Designing a small protein binder for a Lachnospiraceae excisionase

The site on this Lachnospiraceae excisionase poses a problem of mixed chemistry: oily side chains lie among charged and polar ones, across helices, strands and loops. Covering nonpolar surface can repay a binder, but stripping water from a polar group is costly unless a new partner takes its place.

The target sequence: MLNLSEANQIYANSFEDTMTLLTVEDAADILMVGKNRIYELLNQGKIKGMRIGKSTWRIPKISIYQYIQTQSAL

The starting binder, 88 residues long: GPSYPYVFDLDNEGDAILAFMVLFSGEQGDYERPIEYLRKKSKDPEEYKKNVRRLIKVLKKLLKQLPPNSEQAKIVRKQIKILKKELQ

Folding the sequences together gives this model.
């Protein structure tokens, strides 16, 4: 488990990952959930993503890390 | 708490990368990160100015799709002002 200082360092180091966009499938693999759960999280605003056109989601990798951090808080 | 998804009509993944870069760095109060990125990505000052103009166009398109009083709109407007100074 990461303490607050380590989490801040990982966030700072992973800011370069803002330039990395994931597909829904990639995000599902990282979070170990099904694609339908990723769509739910996107629509609920619990992970930030962008829809290019009407149907293609792109999710910044940092958005996944931020979500994981909120689920790991003690 | 939950937030609404970012649902924007952008032309391509490159524009989406630029938009997310501005929004995420601006949430941290960092309006220099996009300038650093464009400087590193540009081979010379002329390409830099071309890339700055391109980013301004992307941000104006994004701004039209944001609620006017949103934190995101405030970030985008501020970043545009800073970018315009790079062209002067």
């Amino acid at each position: 488990m990461l303490n607050l200082s380590e989490a801040n360092q990982i966030y700072a180091n992973s800011f370069e990952d803002t330039m990395t966009l994931l597909t829904v499938e990639d995000a599902a693999d990282i979070l170990m959930v099904g694609k339908n759960r990723i769509y739910e999280l996107l629509n609920q605003g619990k992970i930030k993503g962008m829809r290019i056109g009407k149907s293609t989601w792109r999710i910044p990798k940092i958005s996944i890390y931020q979500y994981i951090q909120t689920q790991s808080a003690l | 708490g939950p937030s609404y998804p970012y649902v924007f009509d952008l032309d391509n993944e490159g524009d989406a990368i630029l938009a997310f870069m501005v929004l995420f760095s601006g949430e941290q109060g960092d309006y220099e990160r996009p300038i650093e990125y464009l400087r590193k990505k540009s081979k010379d000052p002329e390409e830099y100015k071309k890339n700055v103009r391109r980013l301004i166009k992307v941000l104006k398109k994004l701004l039209k799709q944001l609620p006017p009083n949103s934190e995101q709109a405030k970030i985008v407007r501020k970043q545009i002002k800073i970018l315009k100074k790079e062209l002067q």

All structures and binding outcomes here come from computation, not experiment. Each trial makes one or two substitutions in the best design so far and is compared with it. At the outset that is the starting binder, which has no reliably predicted position on the target.

In trial 1, what does F24E do in the binder's first helix? It is computed to be neutral and is not kept. An aromatic ring becomes a carboxylate, a drastic change, but neither version docks convincingly, so the tie says little about this position.

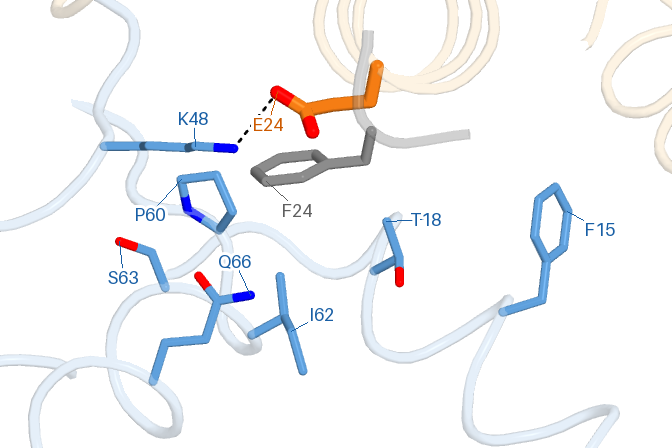
F24E near target Phe15, Thr18 and Ile62, with the old side chain in gray, the new one in orange and target residues in blue. Each close-up shows one of several predicted models, with close polar atoms joined by dashes; the text goes by what most predictions agree on, which may be fewer bonds.

How does R33T, in the second helix, fare in trial 2? The substitution is computed to be unfavorable and is dropped. Threonine is shorter than arginine and less suited to a helix, which might matter, but there are no dependable contacts to explain the result.

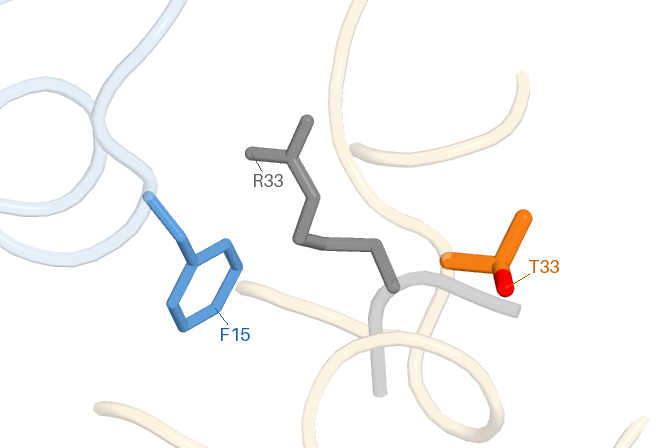
R33T beside target Phe15.

Trial 3 combines L10D in the binder's strand with F24T: what follows? The pair is computed to be unfavorable and is discarded. Both changes give up hydrophobic surface, but the binder's placement remains uncertain and neither can be singled out.

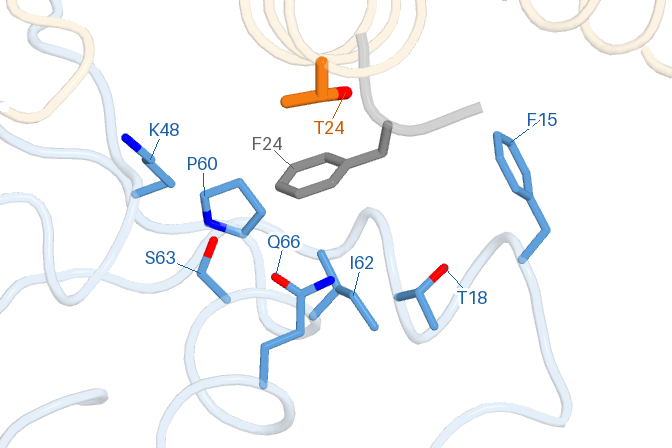
F24T with target Phe15, Thr18 and Ile62.

What comes of trial 4, with I17M in the first helix and D30E in a loop? The computed effect is negligible, and neither is retained. One position stays nonpolar and the other acidic, and the binder still finds no definite site.

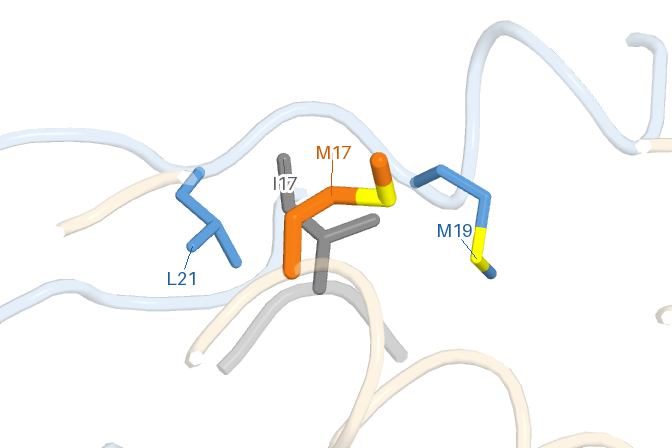
I17M near target Met19 and Leu21.

Does E27D, in the first helix, matter in trial 5? It is computed to be about neutral and is left behind. The charge survives on a side chain one carbon shorter, but without a settled complex the value of that reach cannot be judged.

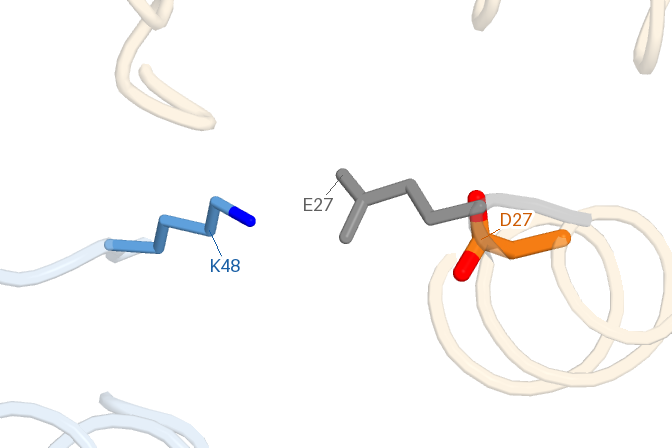
E27D beside target Lys48.

What happens with R33M in trial 6? The prediction barely moves, so the binder keeps Arg33. Methionine preserves much of arginine's length without its charge. The contrast with threonine hints that length or helix preference matters, though this variant also lacks a reliable placement.

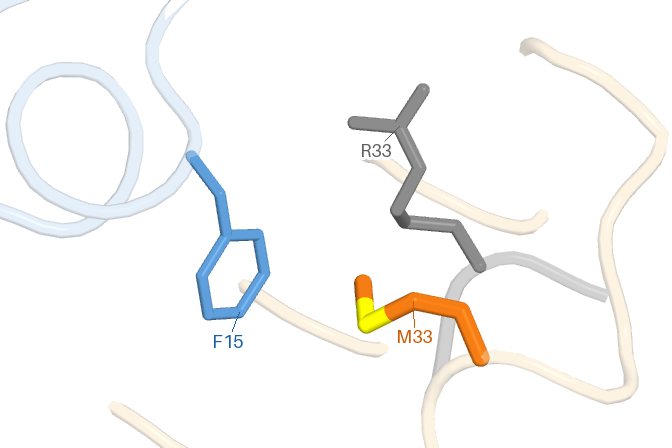
R33M next to target Phe15.

In trial 7, how do F20I in the first helix and Y37F in the second perform? Together they are computed to be unfavorable and are rejected. One removes a ring and the other a hydroxyl, and no trustworthy contacts show which loss counts.

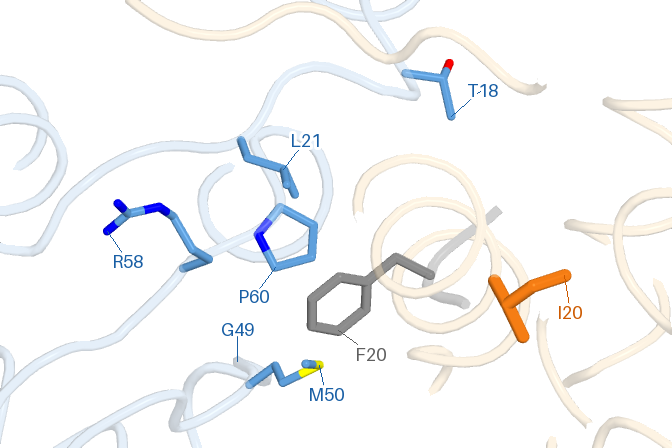
F20I among target Thr18, Leu21, Met50 and Pro60.

Trial 8 pairs F8M in the strand with Q28N in the first helix: with what result? The pair is computed to be roughly neutral and is not adopted. This variant does dock, however. Binder Met8 forms backbone hydrogen bonds with target Gly49 and Arg51 and rests against Met50, while binder Asn28 makes no lasting contact. The two chains can evidently pair strand to strand in the model.

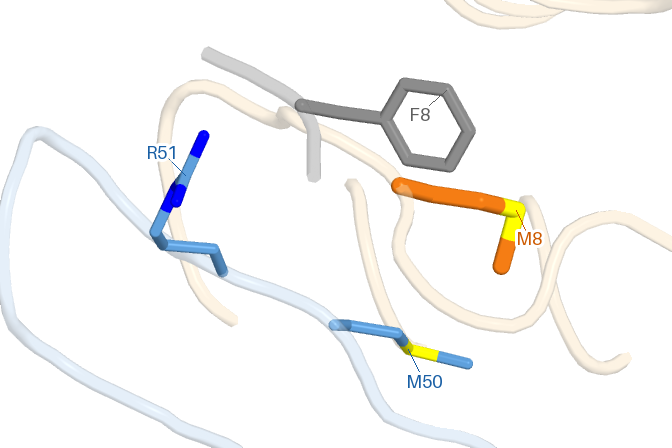
F8M with target Met50 and Arg51.

What do I17K and F20Q, both in the first helix, bring to trial 9? They are computed to be favorable, and this becomes the best design so far. Where the starting binder has no defined interface, Lys17 now lies against target Leu21. Binder Gln20 touches target Leu21 and Pro60 and hydrogen-bonds to the backbone of Thr18. Both side chains offer a nonpolar stem with a polar tip, which plausibly suits a partly exposed patch. Their separate contributions are unknown.

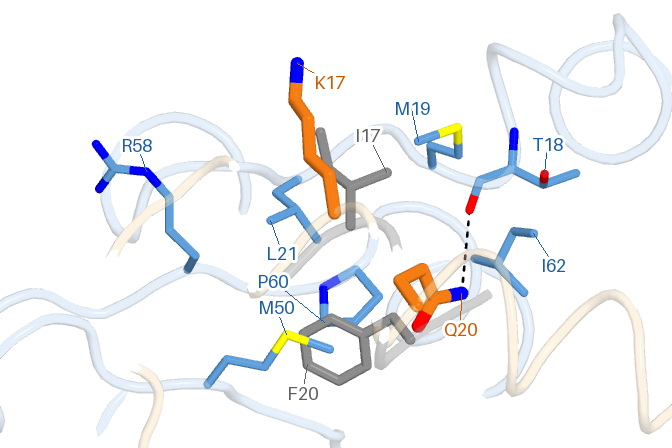
F20Q and I17K with target Thr18, Met19, Leu21 and Pro60.

How does the binder take D9L in the strand and A16Q in the first helix, in trial 10? The combination is computed to be strongly unfavorable and is dropped. Beforehand, binder Asp9 forms a salt bridge with target Arg51, and binder Ala16 grazes target Leu21 and Met50. Afterward, the binder has no reliable placement. Leucine cannot pair with the charge, and glutamine may be too large for alanine's space; either could be responsible.

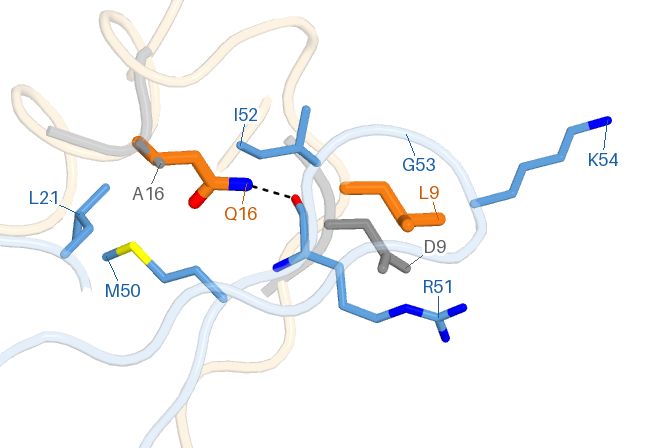
A16Q and D9L with target Leu21, Met50 and Arg51.

What is the effect of F8V in trial 11? It is computed to be neutral, and Phe8 stays. Valine keeps the backbone hydrogen bonds to target Gly49 and Arg51 and the packing on Met50, although binder Tyr4 loses touch with target Lys48. Main-chain bonds need no aromatic ring, which probably explains the tolerance.

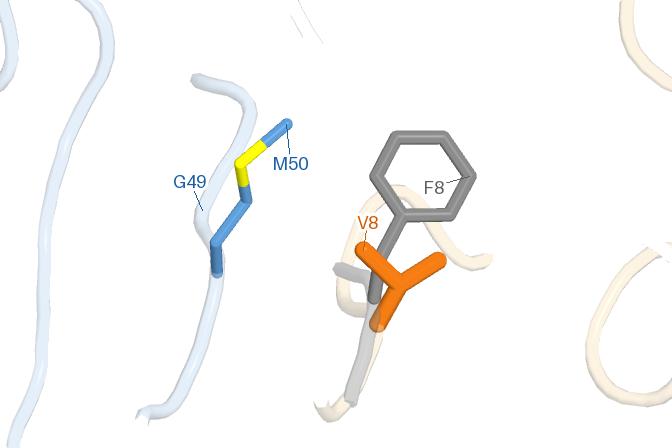
F8V alongside target Gly49 and Met50.

Trial 12 places E13L and F24T in the first helix: how does it turn out? These substitutions are computed to be unfavorable and are not kept. Binder Glu13 starts out against target Ile52 and Arg58, forming a salt bridge with the latter, while binder Phe24 covers target Thr18 and Ile62. The variant no longer docks with confidence. It gives up a charge pair and a broad nonpolar contact at once, so the cause remains open.

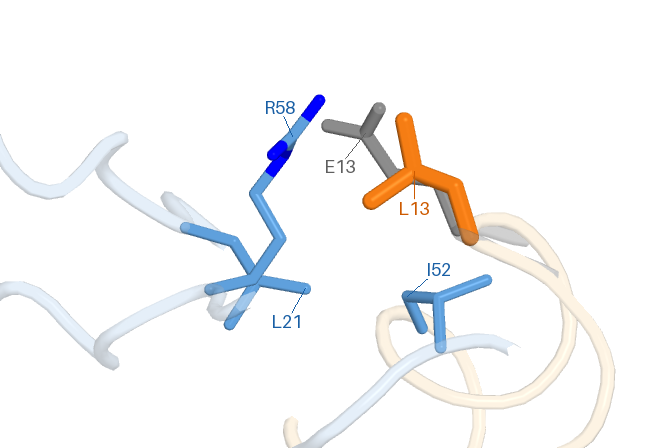
E13L with target Leu21, Ile52 and Arg58.

What about N12Q, in the loop after the strand, together with F24L in trial 13? The computed outcome is unfavorable, and both are set aside. Binder Asn12 only brushes target Ile52, whereas Phe24 packs against target Thr18 and Ile62; with the substitutions, the placement becomes uncertain. Leucine may cover that patch less well than a ring, but the loop change cannot be excluded.

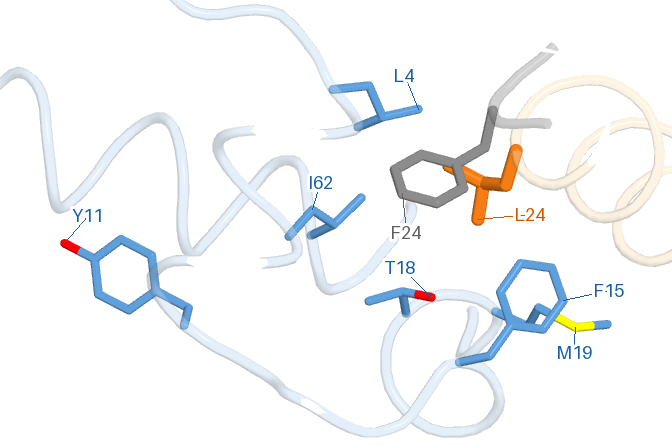
F24L near target Phe15, Thr18 and Ile62.

In trial 14, what results from S3P in the N-terminal loop and L10Y in the strand? The pair is computed to be strongly favorable, and both are carried forward. Binder Tyr10 preserves leucine's backbone hydrogen bonds to target Arg51 and Gly53 and adds packing on Met50. Binder Pro3 just reaches target Asn43, where serine has no stable contact. Its neighbor Tyr4 leaves target Lys48 for Leu42, Asn43 and Trp57, while binder Gln20 slips off target Leu21. Proline may stiffen the loop, and tyrosine may bury more of the methionine, but the credit cannot be divided.

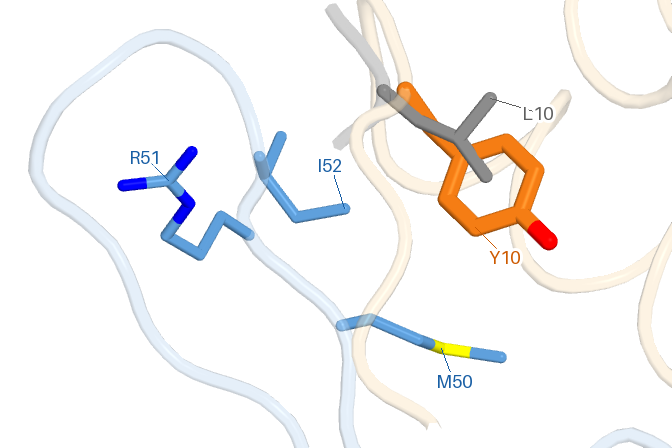
L10Y with target Met50, Arg51 and Ile52.

How does F8H compare in trial 15? It is computed to be favorable and joins the best design so far. Histidine makes the same backbone hydrogen bonds to target Gly49 and Arg51 as phenylalanine, so local contacts do not explain the gain. Elsewhere, binder Gln20 recovers its bond to the backbone of target Thr18, and binder Tyr37 replaces Phe24 against target Phe15. Binder Glu13 loses contact with target Leu21. The helices may have shifted a little.

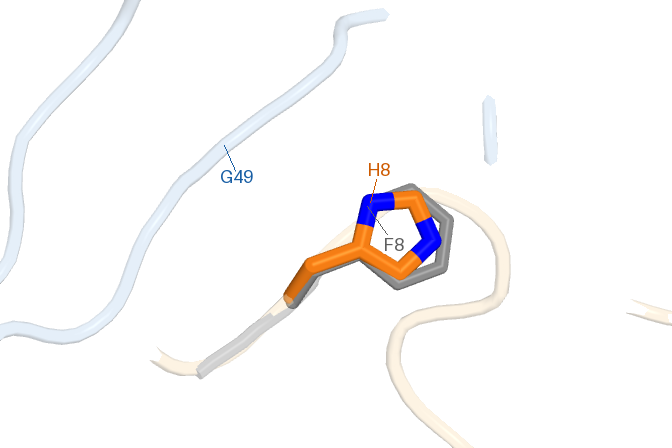
F8H beside target Gly49.

What does D9R do in trial 16? This substitution is computed to be unfavorable, so Asp9 remains. Arginine still packs on target Arg51 and adds a hydrogen bond to the backbone of Gly53, but the salt bridge gives way to two neighboring positive charges. The new bond apparently cannot compensate.

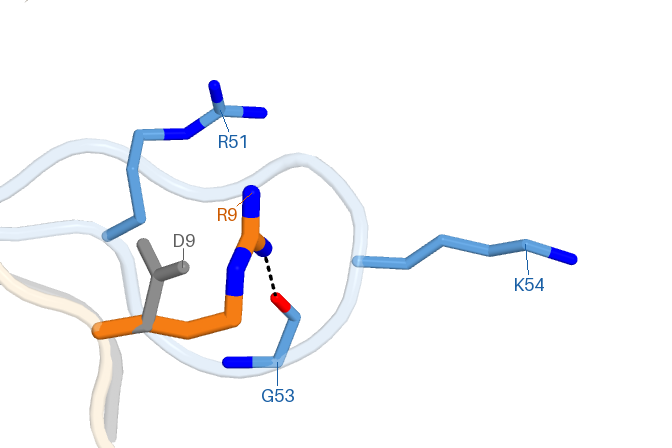
D9R with target Arg51, Gly53 and Lys54.

And D9Q with A16Q, in trial 17? They are computed to be strongly unfavorable and are discarded. Binder Asp9's salt bridge to target Arg51 and Ala16's packing on target Met50 are replaced by no dependable interface. A16Q features in both large declines, whereas even reversing the charge at position 9 leaves the binder docked. That suggests crowding at position 16, though A16Q is never tested alone.

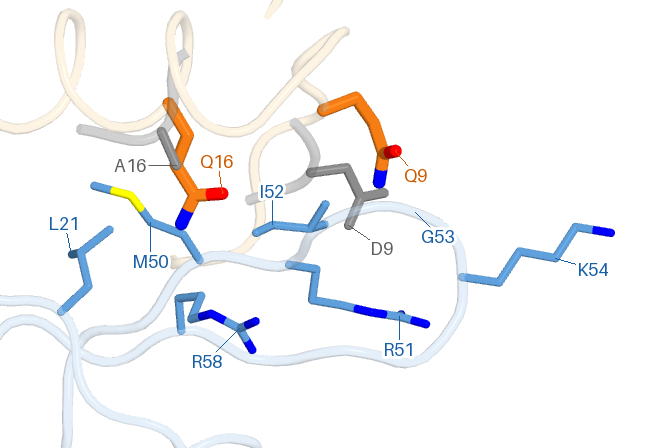
A16Q and D9Q with target Leu21, Met50 and Arg51.

In trial 18, what does Q79F do in the fourth helix? It is computed to be favorable and is kept. Neither side chain holds a contact with the target, so any effect is presumably indirect, perhaps through the binder's own packing. Binder Gln20 trades its hydrogen bond to target Thr18 for contact with Leu21, and binder Pro34 meets target Phe15. These shifts do not clearly account for the gain.

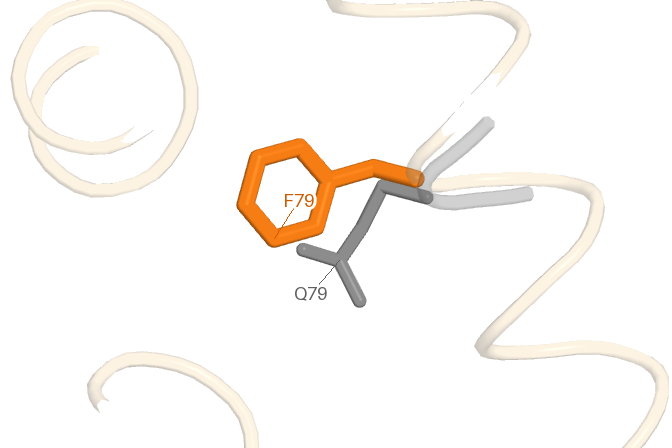
Q79F, with no target residue close enough to be drawn.

The best design overall carries S3P, F8H, L10Y, I17K, F20Q and Q79F. It is computed to be far more favorable than the start, with a confidently predicted interface.

Its sequence: GPPYPYVHDYDNEGDAKLAQMVLFSGEQGDYERPIEYLRKKSKDPEEYKKNVRRLIKVLKKLLKQLPPNSEQAKIVRKFIKILKKELQ

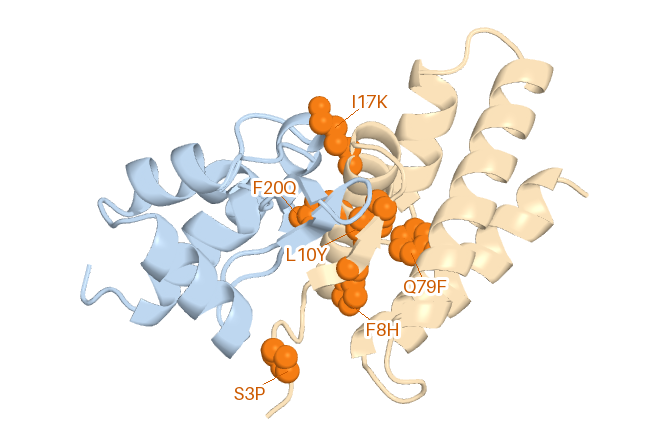
The whole final complex, with the target in pale blue, the binder in pale orange and side chains that differ from the start as orange spheres.

For this target, the predictions favor a binder strand paired with the target backbone at Gly49, Arg51 and Gly53, through binder positions 6, 8 and 10. Position 8 accepts several side chains, with histidine preferred to phenylalanine. Tyrosine at 10 covers target Met50, while binder Tyr4 and Val7 pack against target Leu42 and Trp57. Acidic residues at binder positions 9, 13 and 27 meet target Arg51, Arg58 and Lys48, respectively, with the clearest evidence at 9.

Along the binder's helices, the modelled interface favors a small residue at 16, long polar-tipped side chains at 17 and 20 over target Leu21, and an aromatic ring at 24 against target Thr18 and Ile62. Binder Met21 and Tyr37 cover target Phe15 and Met19. The predictions argue against a positive charge at 9 and, more tentatively because those substitutions come in pairs, against bulk at 16, loss of the acid at 13, or a smaller side chain at 24.